The starting design is an 87-residue minibinder modelled against a bacterial Phyhd1 protein. All structures and binding outcomes here are computed, and none has been checked by experiment.

Target sequence: MTTGPTDAAPRERFEADGYLVLEDFFPSDEAATLIARADELVAAFKPDEVTRSIFSTNEQTRTSDDYFLASGDRISFFFEPEAFDSNGNLQVPLDRAINKFGHAQHDLEPVFDDFSRHQRLADLAGRLGVGGHALVQSMLIFKQPGIGGEVSSHTDHTFLWTEPRSVVGFWFALEDATLDNGCLWALPGGHRRKPARRFRRAPGGGTTMEVLGDEPPAGGAEAGFVPLEVRSGTLIVLDGLLPHYSLANRSQRRRAAYTLHAIDPTAHYPSDNWLQRNDLPLRGFRDRR

Starting design: MARRYGGRTREERFRAIAEAARRAREEIARRGEKLSEKIVELSDVGGVTFRLSRQEEEVFKRLLAEEFGPVLAFVTVLQLILQMMMP

This is the structural model for those sequences.
Amino acid sequence: MTTGPTDAAPRERFEADGYLVLEDFFPSDEAATLIARADELVAAFKPDEVTRSIFSTNEQTRTSDDYFLASGDRISFFFEPEAFDSNGNLQVPLDRAINKFGHAQHDLEPVFDDFSRHQRLADLAGRLGVGGHALVQSMLIFKQPGIGGEVSSHTDHTFLWTEPRSVVGFWFALEDATLDNGCLWALPGGHRRKPARRFRRAPGGGTTMEVLGDEPPAGGAEAGFVPLEVRSGTLIVLDGLLPHYSLANRSQRRRAAYTLHAIDPTAHYPSDNWLQRNDLPLRGFRDRR
Amino acid sequence: MARRYGGRTREERFRAIAEAARRAREEIARRGEKLSEKIVELSDVGGVTFRLSRQEEEVFKRLLAEEFGPVLAFVTVLQLILQMMMP
């Protein structure tokens, strides 16, 4: 028997709000392990191969699209734009210049594979009714001190489209996320709106954003968005149609998060979705190697 | 006061991006070409949404490379994609 609204089962809260905040979901030593591994991967990254690619292609207008579109079955690195001066040179050390890396470390990197398939997450997914989902995308996301850029309001279904819709996001706070270092903002109940956009590969190359309907509000407390300030060790679960965003990090404190997206592997995944995994098998929460 | 890295504020970068988008639209209009659907959007921090056809987008990216050089244009286009997606 429930004793009040705050005692509602996690699945009921998730279905009502479109998100779920689970404090102390994973221990601090696992957060530290992921941070250390992420810092090692960034330190080993050699940006010269990327800059060489920029200059060696005949189709300069598609170089960025191609780099992004090729990232679904590997671990690619992406820069903070404010890390560069007006001449195109880095103006911060490389280890403070990376915005994120993705999109397949959950399958390709053993530390991230183990974390992503820990029993605590598999059990939660079962309780939420998505235990049969498979992990389609992973990202390690920084908001670097002083230069970490914002992310516009969006829904994850737009980018990870399935028919019927199925995507659920898992956002693991590896470091504290607060108002001043770029925490998430979400629109409670906003997942009940119909999809407004679909992002996909365009015929003939590159990407396109299809407009399908009315956009939700772009953000702000006056529009009903709430900030999700959380400590390291918190998991935020996001319904695929939940509008959410994050603001720039102008503080001296980095914000790091690990994200996973899971989809129903029996749903139709269109071949023109931006994220394609080629020969990399789509594995579920319990599918350890 | 906005923090400066390498001589441009964030606002100055957004104005340059917006100007490239307007010039791309003008160039395609002069050619009389039919527009195809494409949306290139910036975050609401800049307060500007650009809705460009594929033909306009190709010109836009070329104009960005002229304005910023190839490396910063590459990073900027990736930023526009990434700002639309992910928690």

The binder's third helix lays Val71, Phe74, Val75, Leu78 and Leu82 along a largely aromatic surface that includes target Phe55, Tyr67, Phe68 and Phe78. Its methionine-rich end reaches toward target His154 and Phe159, while binder Glu41 and Lys61 form salt bridges with target Arg197 and Asp65, respectively. Each mutant is made from the parent, the best design so far, and all changes are in the binder.

## Mutant 1: Phe74Ser

Benchmarked against the parent, Phe74Ser ranks far lower for predicted binding. The parent's ring, on the third helix, nestles among target Val50, Ile54, Thr63, Ser64 and Tyr67. The mutant cannot be placed reliably, probably because a small polar serine leaves this hydrophobic patch unfilled.

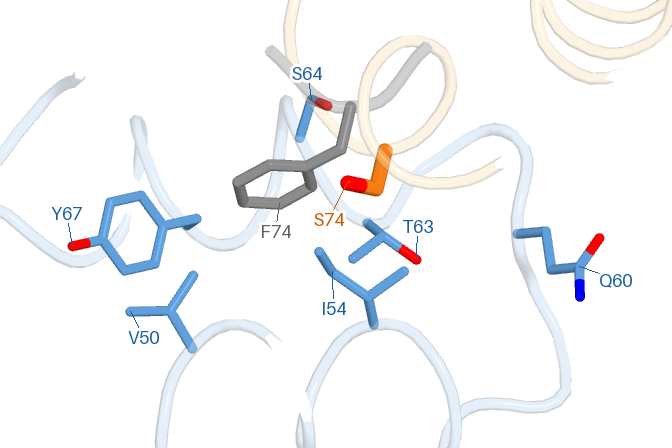
Phe74Ser overlaid on the parent's pose, with the old side chain gray, the new one orange and target residues, including Val50, Ile54 and Tyr67, blue. Throughout, dashed lines are the polar contacts of just the one model drawn; the text follows the consensus of the predictions, so the two can differ.

## Mutant 2: Lys38Asp/Gln83Asn

With Lys38Asp/Gln83Asn, predicted affinity rises above the parent's, and both changes carry forward. Binder Lys38, in a loop, rests on target Thr208; aspartate only grazes that area, though its charge may suit nearby target Arg200. On the third helix, Asn83 keeps the backbone-to-backbone hydrogen bond with target Ser152. Neither change can be credited alone.

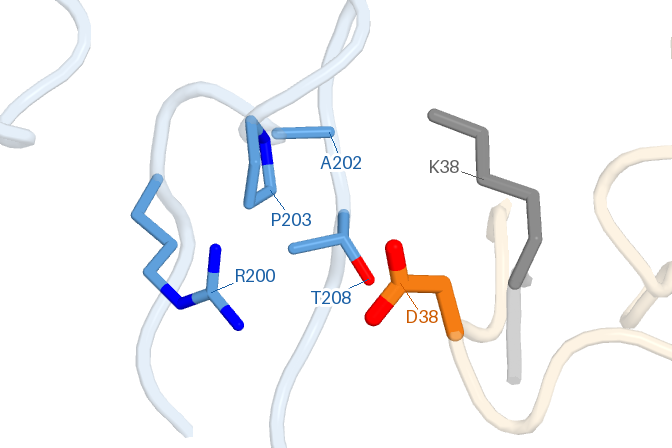
Lys38Asp near target Arg200 and Thr208, with the old binder overlaid on the new pose.

## Mutant 3: Arg13Tyr

In the Arg13Tyr mutant, modelled binding is stronger, making it the new parent. This first-helix position gives up a salt bridge with target Glu82 but stays against target Pro81, while binder Arg4 and Tyr5 gain contacts nearby. Aromatic rings stack well on proline, which may explain the gain.

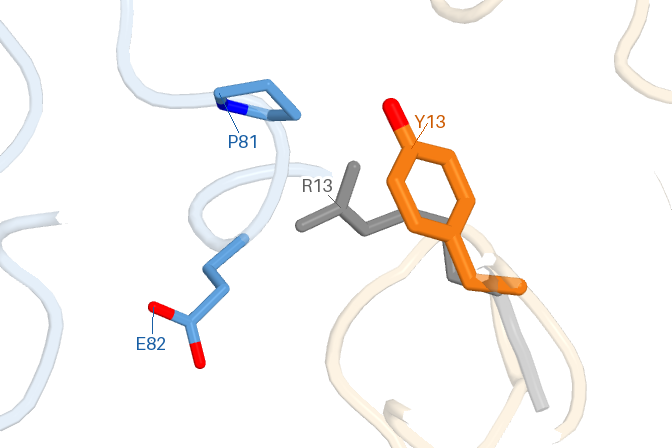
Arg13Tyr beside target Pro81 and Glu82.

## Mutant 4: Lys61Asp/Val71His

With Lys61Asp/Val71His, the predicted interaction suffers badly. Binder Lys61, on the second helix, pairs with target Asp65 and hydrogen-bonds to the backbone of target Thr61; aspartate does neither. On the third helix, His71 gains a hydrogen bond to target Asp48 but loses valine's packing against target Phe55 and Gly88. Either loss could be responsible.

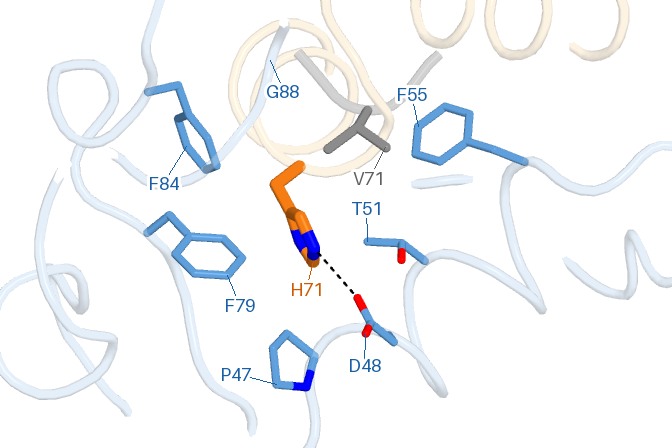
Val71His among target Asp48, Thr51, Phe55 and Phe84.

## Mutant 5: Arg3Gln/Leu78Lys/Met85Ala

Arg3Gln/Leu78Lys/Met85Ala is expected to bind far worse, and no dependable pose emerges. In the parent, loop residue Arg3 hardly reaches the target, whereas Leu78 sits against target Tyr67, Phe68 and Phe78, and tail residue Met85 against target Phe68, Phe159 and Trp274. Putting a charge among these rings and shortening the methionine are both plausible costs.

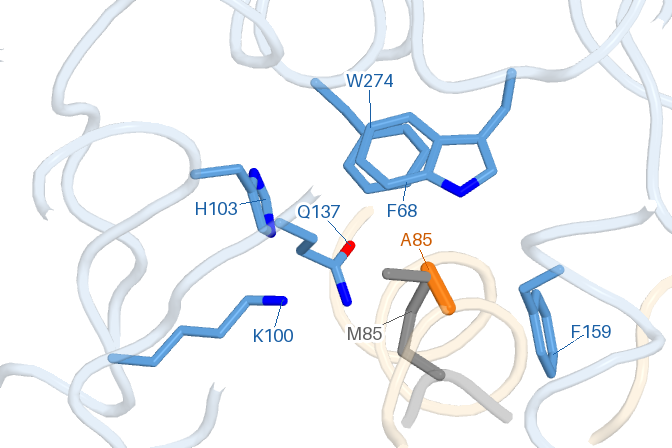
Met85Ala near target Phe68, Phe159 and Trp274.

## Mutant 6: Gly6Arg/Lys61Glu/Val77Leu

Gly6Arg/Lys61Glu/Val77Leu ranks far below the parent in computed binding. In the binder's opening loop, Arg6 loses glycine's backbone hydrogen bond with target Phe84. Binder Glu61 pairs with target Arg62 but faces the like charge of target Asp65, and third-helix Leu77 only brushes target Ser64, where valine packs. All three may contribute.

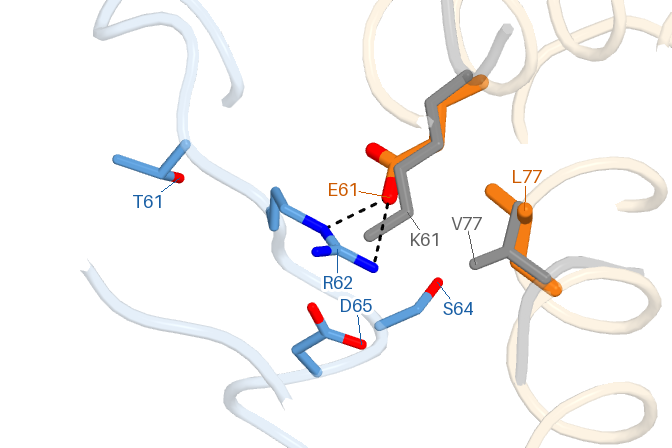
Lys61Glu and Val77Leu beside target Arg62, Ser64 and Asp65.

## Mutant 7: Gly6Leu/Lys61Tyr

For Gly6Leu/Lys61Tyr, predicted affinity sinks far below the parent's. The leucine meets target Pro81 and the tyrosine target Thr61, but the backbone bond to target Phe84 and the salt bridge to target Asp65 disappear. Packing seems a poor substitute for these polar links.

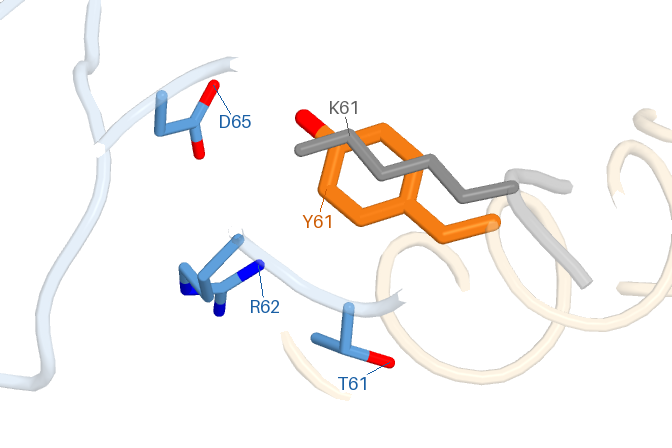
Lys61Tyr beside target Thr61, Arg62 and Asp65.

## Mutant 8: Ile81Val/Pro87Tyr

In the Ile81Val/Pro87Tyr mutant, the modelled association is weaker than in the parent. Third-helix Val81 still touches target Phe68, and the terminal tyrosine adds packing and a hydrogen bond to target His261. However, binder Asn83 loses its backbone pairing with target Ser152, suggesting that the larger ring may displace the tail.

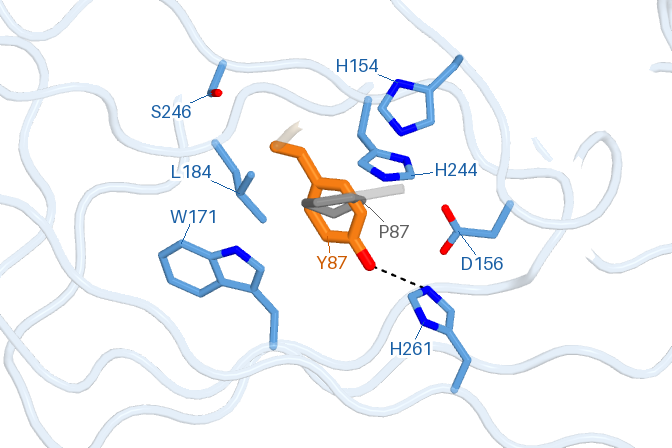
Pro87Tyr among target His154, Trp171, His244 and His261.

## Mutant 9: Ile39Met/Val71Ile/Ala73Leu

With Ile39Met/Val71Ile/Ala73Leu, the computed interaction deteriorates sharply and the binder's placement becomes uncertain. In the parent, strand residue Ile39 pairs its backbone with target Met209, Val71 fits against target Phe55 and Phe84, and third-helix Ala73 skims target Ser64. Extra bulk on the helix may prevent seating, but the contacts cannot settle the cause.

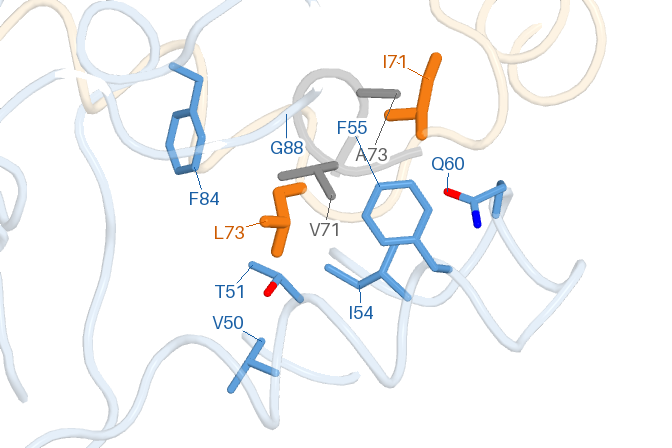
Val71Ile and Ala73Leu overlaid on the parent's pose, near target Ile54, Phe55 and Phe84.

## Mutant 10: Val45Ser/Gly46Glu/Met86Phe

Val45Ser/Gly46Glu/Met86Phe is predicted to bind better and becomes the parent. A binder loop that only grazes the target beforehand now engages it: Ser45 pairs its backbone with target Glu150, and Glu46 forms a salt bridge with target Arg250. In the tail, Phe86 keeps target Met139 and adds target Lys100, His103 and Gln137, perhaps filling the space better. The gain could come from loop, tail or both.

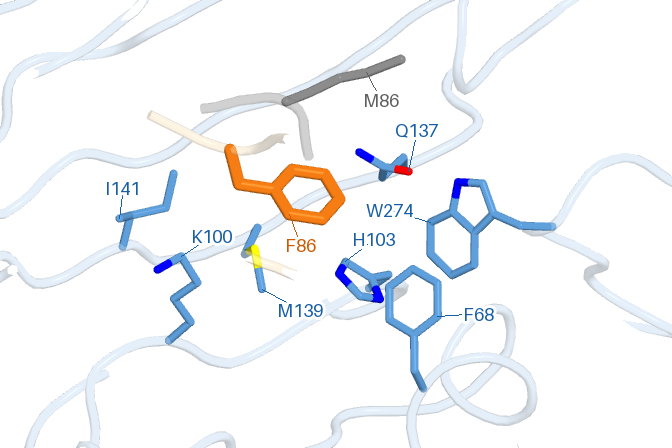
Met86Phe among target Lys100, His103, Gln137 and Met139.

## Mutant 11: Asp38Ile/Val71Ala/Asn83Met

Set against the parent, Asp38Ile/Val71Ala/Asn83Met ranks far lower for predicted binding. Binder Ile38 adds contact with target Pro203 but removes a charge, Ala71 no longer reaches target Phe84, and Met83 keeps only part of the hydrogen bonding to target Ser152. Lost aromatic packing is one plausible cause.

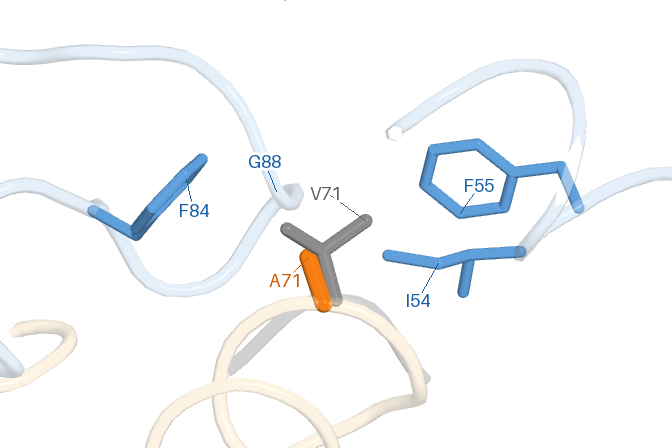
Val71Ala near target Phe55, Phe84 and Gly88.

## Mutant 12: Glu41Tyr/Ser45Asp/Leu78Phe

The expected affinity of Glu41Tyr/Ser45Asp/Leu78Phe falls far below the parent's. On the binder's first strand, Tyr41 forfeits the salt bridge with target Arg197. Binder Asp45 keeps its contacts but brings a like charge toward target Glu150. Binder Phe78 retains leucine's neighbors, yet binder Phe74 loses its backbone bond to target Ser64, so the added bulk may shift the helix.

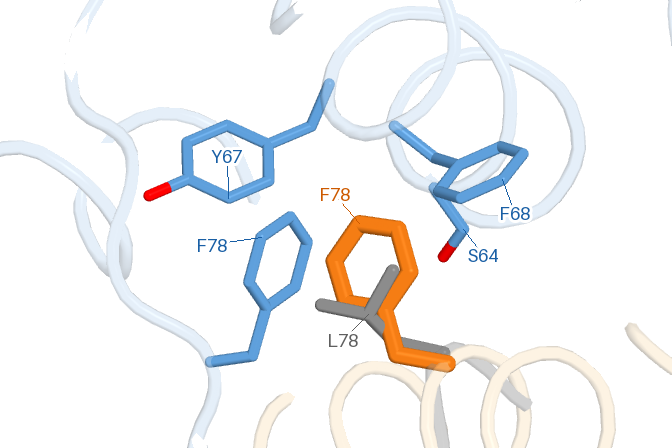
Leu78Phe against target Ser64, Tyr67, Phe68 and Phe78.

## Mutant 13: Gly7Tyr/Ala73Glu/Met84Thr

Gly7Tyr/Ala73Glu/Met84Thr binds far worse in the prediction, with no trustworthy arrangement on the target. The parent's Gly7, in the opening loop, and Ala73 make little contact, while its Met84 ends the third helix against target Phe159 and Phe199. Threonine probably cannot reach those rings, though the other changes may also disturb the fit.

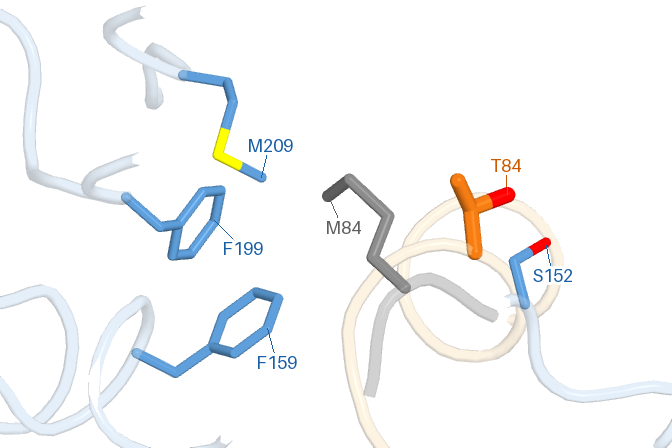
Met84Thr near target Phe159, Phe199 and Met209.

## Mutant 14: Arg4Val

With Arg4Val, the predicted interaction is essentially unaffected, and the parent stays. Valine preserves this loop position's packing against target Glu82 and its backbone hydrogen bond to target Gln91, so the charge appears dispensable. Binder Glu46 loses its salt bridge with target Arg250 at no evident cost.

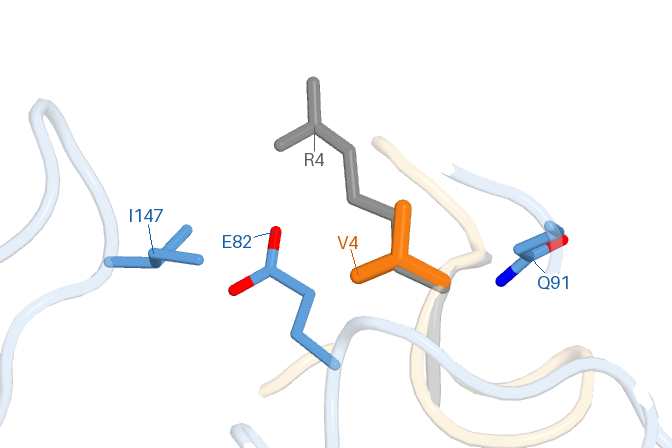
Arg4Val near target Glu82, Gln91 and Ile147.

## The resulting design

Mutant 10 is the best overall, ranking far above the start in predicted binding. It carries Arg13Tyr/Lys38Asp/Val45Ser/Gly46Glu/Gln83Asn/Met86Phe.

Final design: MARRYGGRTREEYFRAIAEAARRAREEIARRGEKLSEDIVELSDSEGVTFRLSRQEEEVFKRLLAEEFGPVLAFVTVLQLILNMMFP

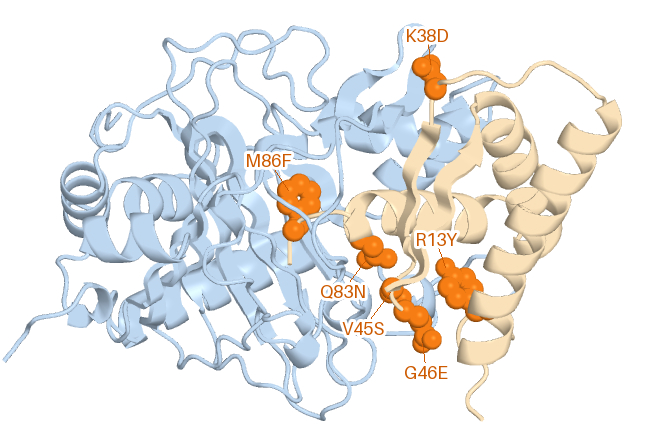
The final complex, with the target pale blue, the binder pale orange and side chains that differ from the start as orange spheres.

The predictions favor a binder with a closely fitted hydrophobic helix and tail. Single changes support aromatic rings at binder positions 74 and 13. Combined changes point, less certainly, to valine at 71, leucine at 78, methionines at 84 and 85, phenylalanine at 86 and a compact proline at 87.

Around that core, the favored designs keep binder Lys61 opposite target Asp65 and binder Glu41 opposite target Arg197, with backbone hydrogen bonds from binder Gly6, Ser45 and Asn83. The predictions argue against a small polar residue at binder position 74 and, with the same caution about combined changes, against charge or extra bulk at 78, resizing 71, enlarging 6 or 73, and removing the positive charge at 61.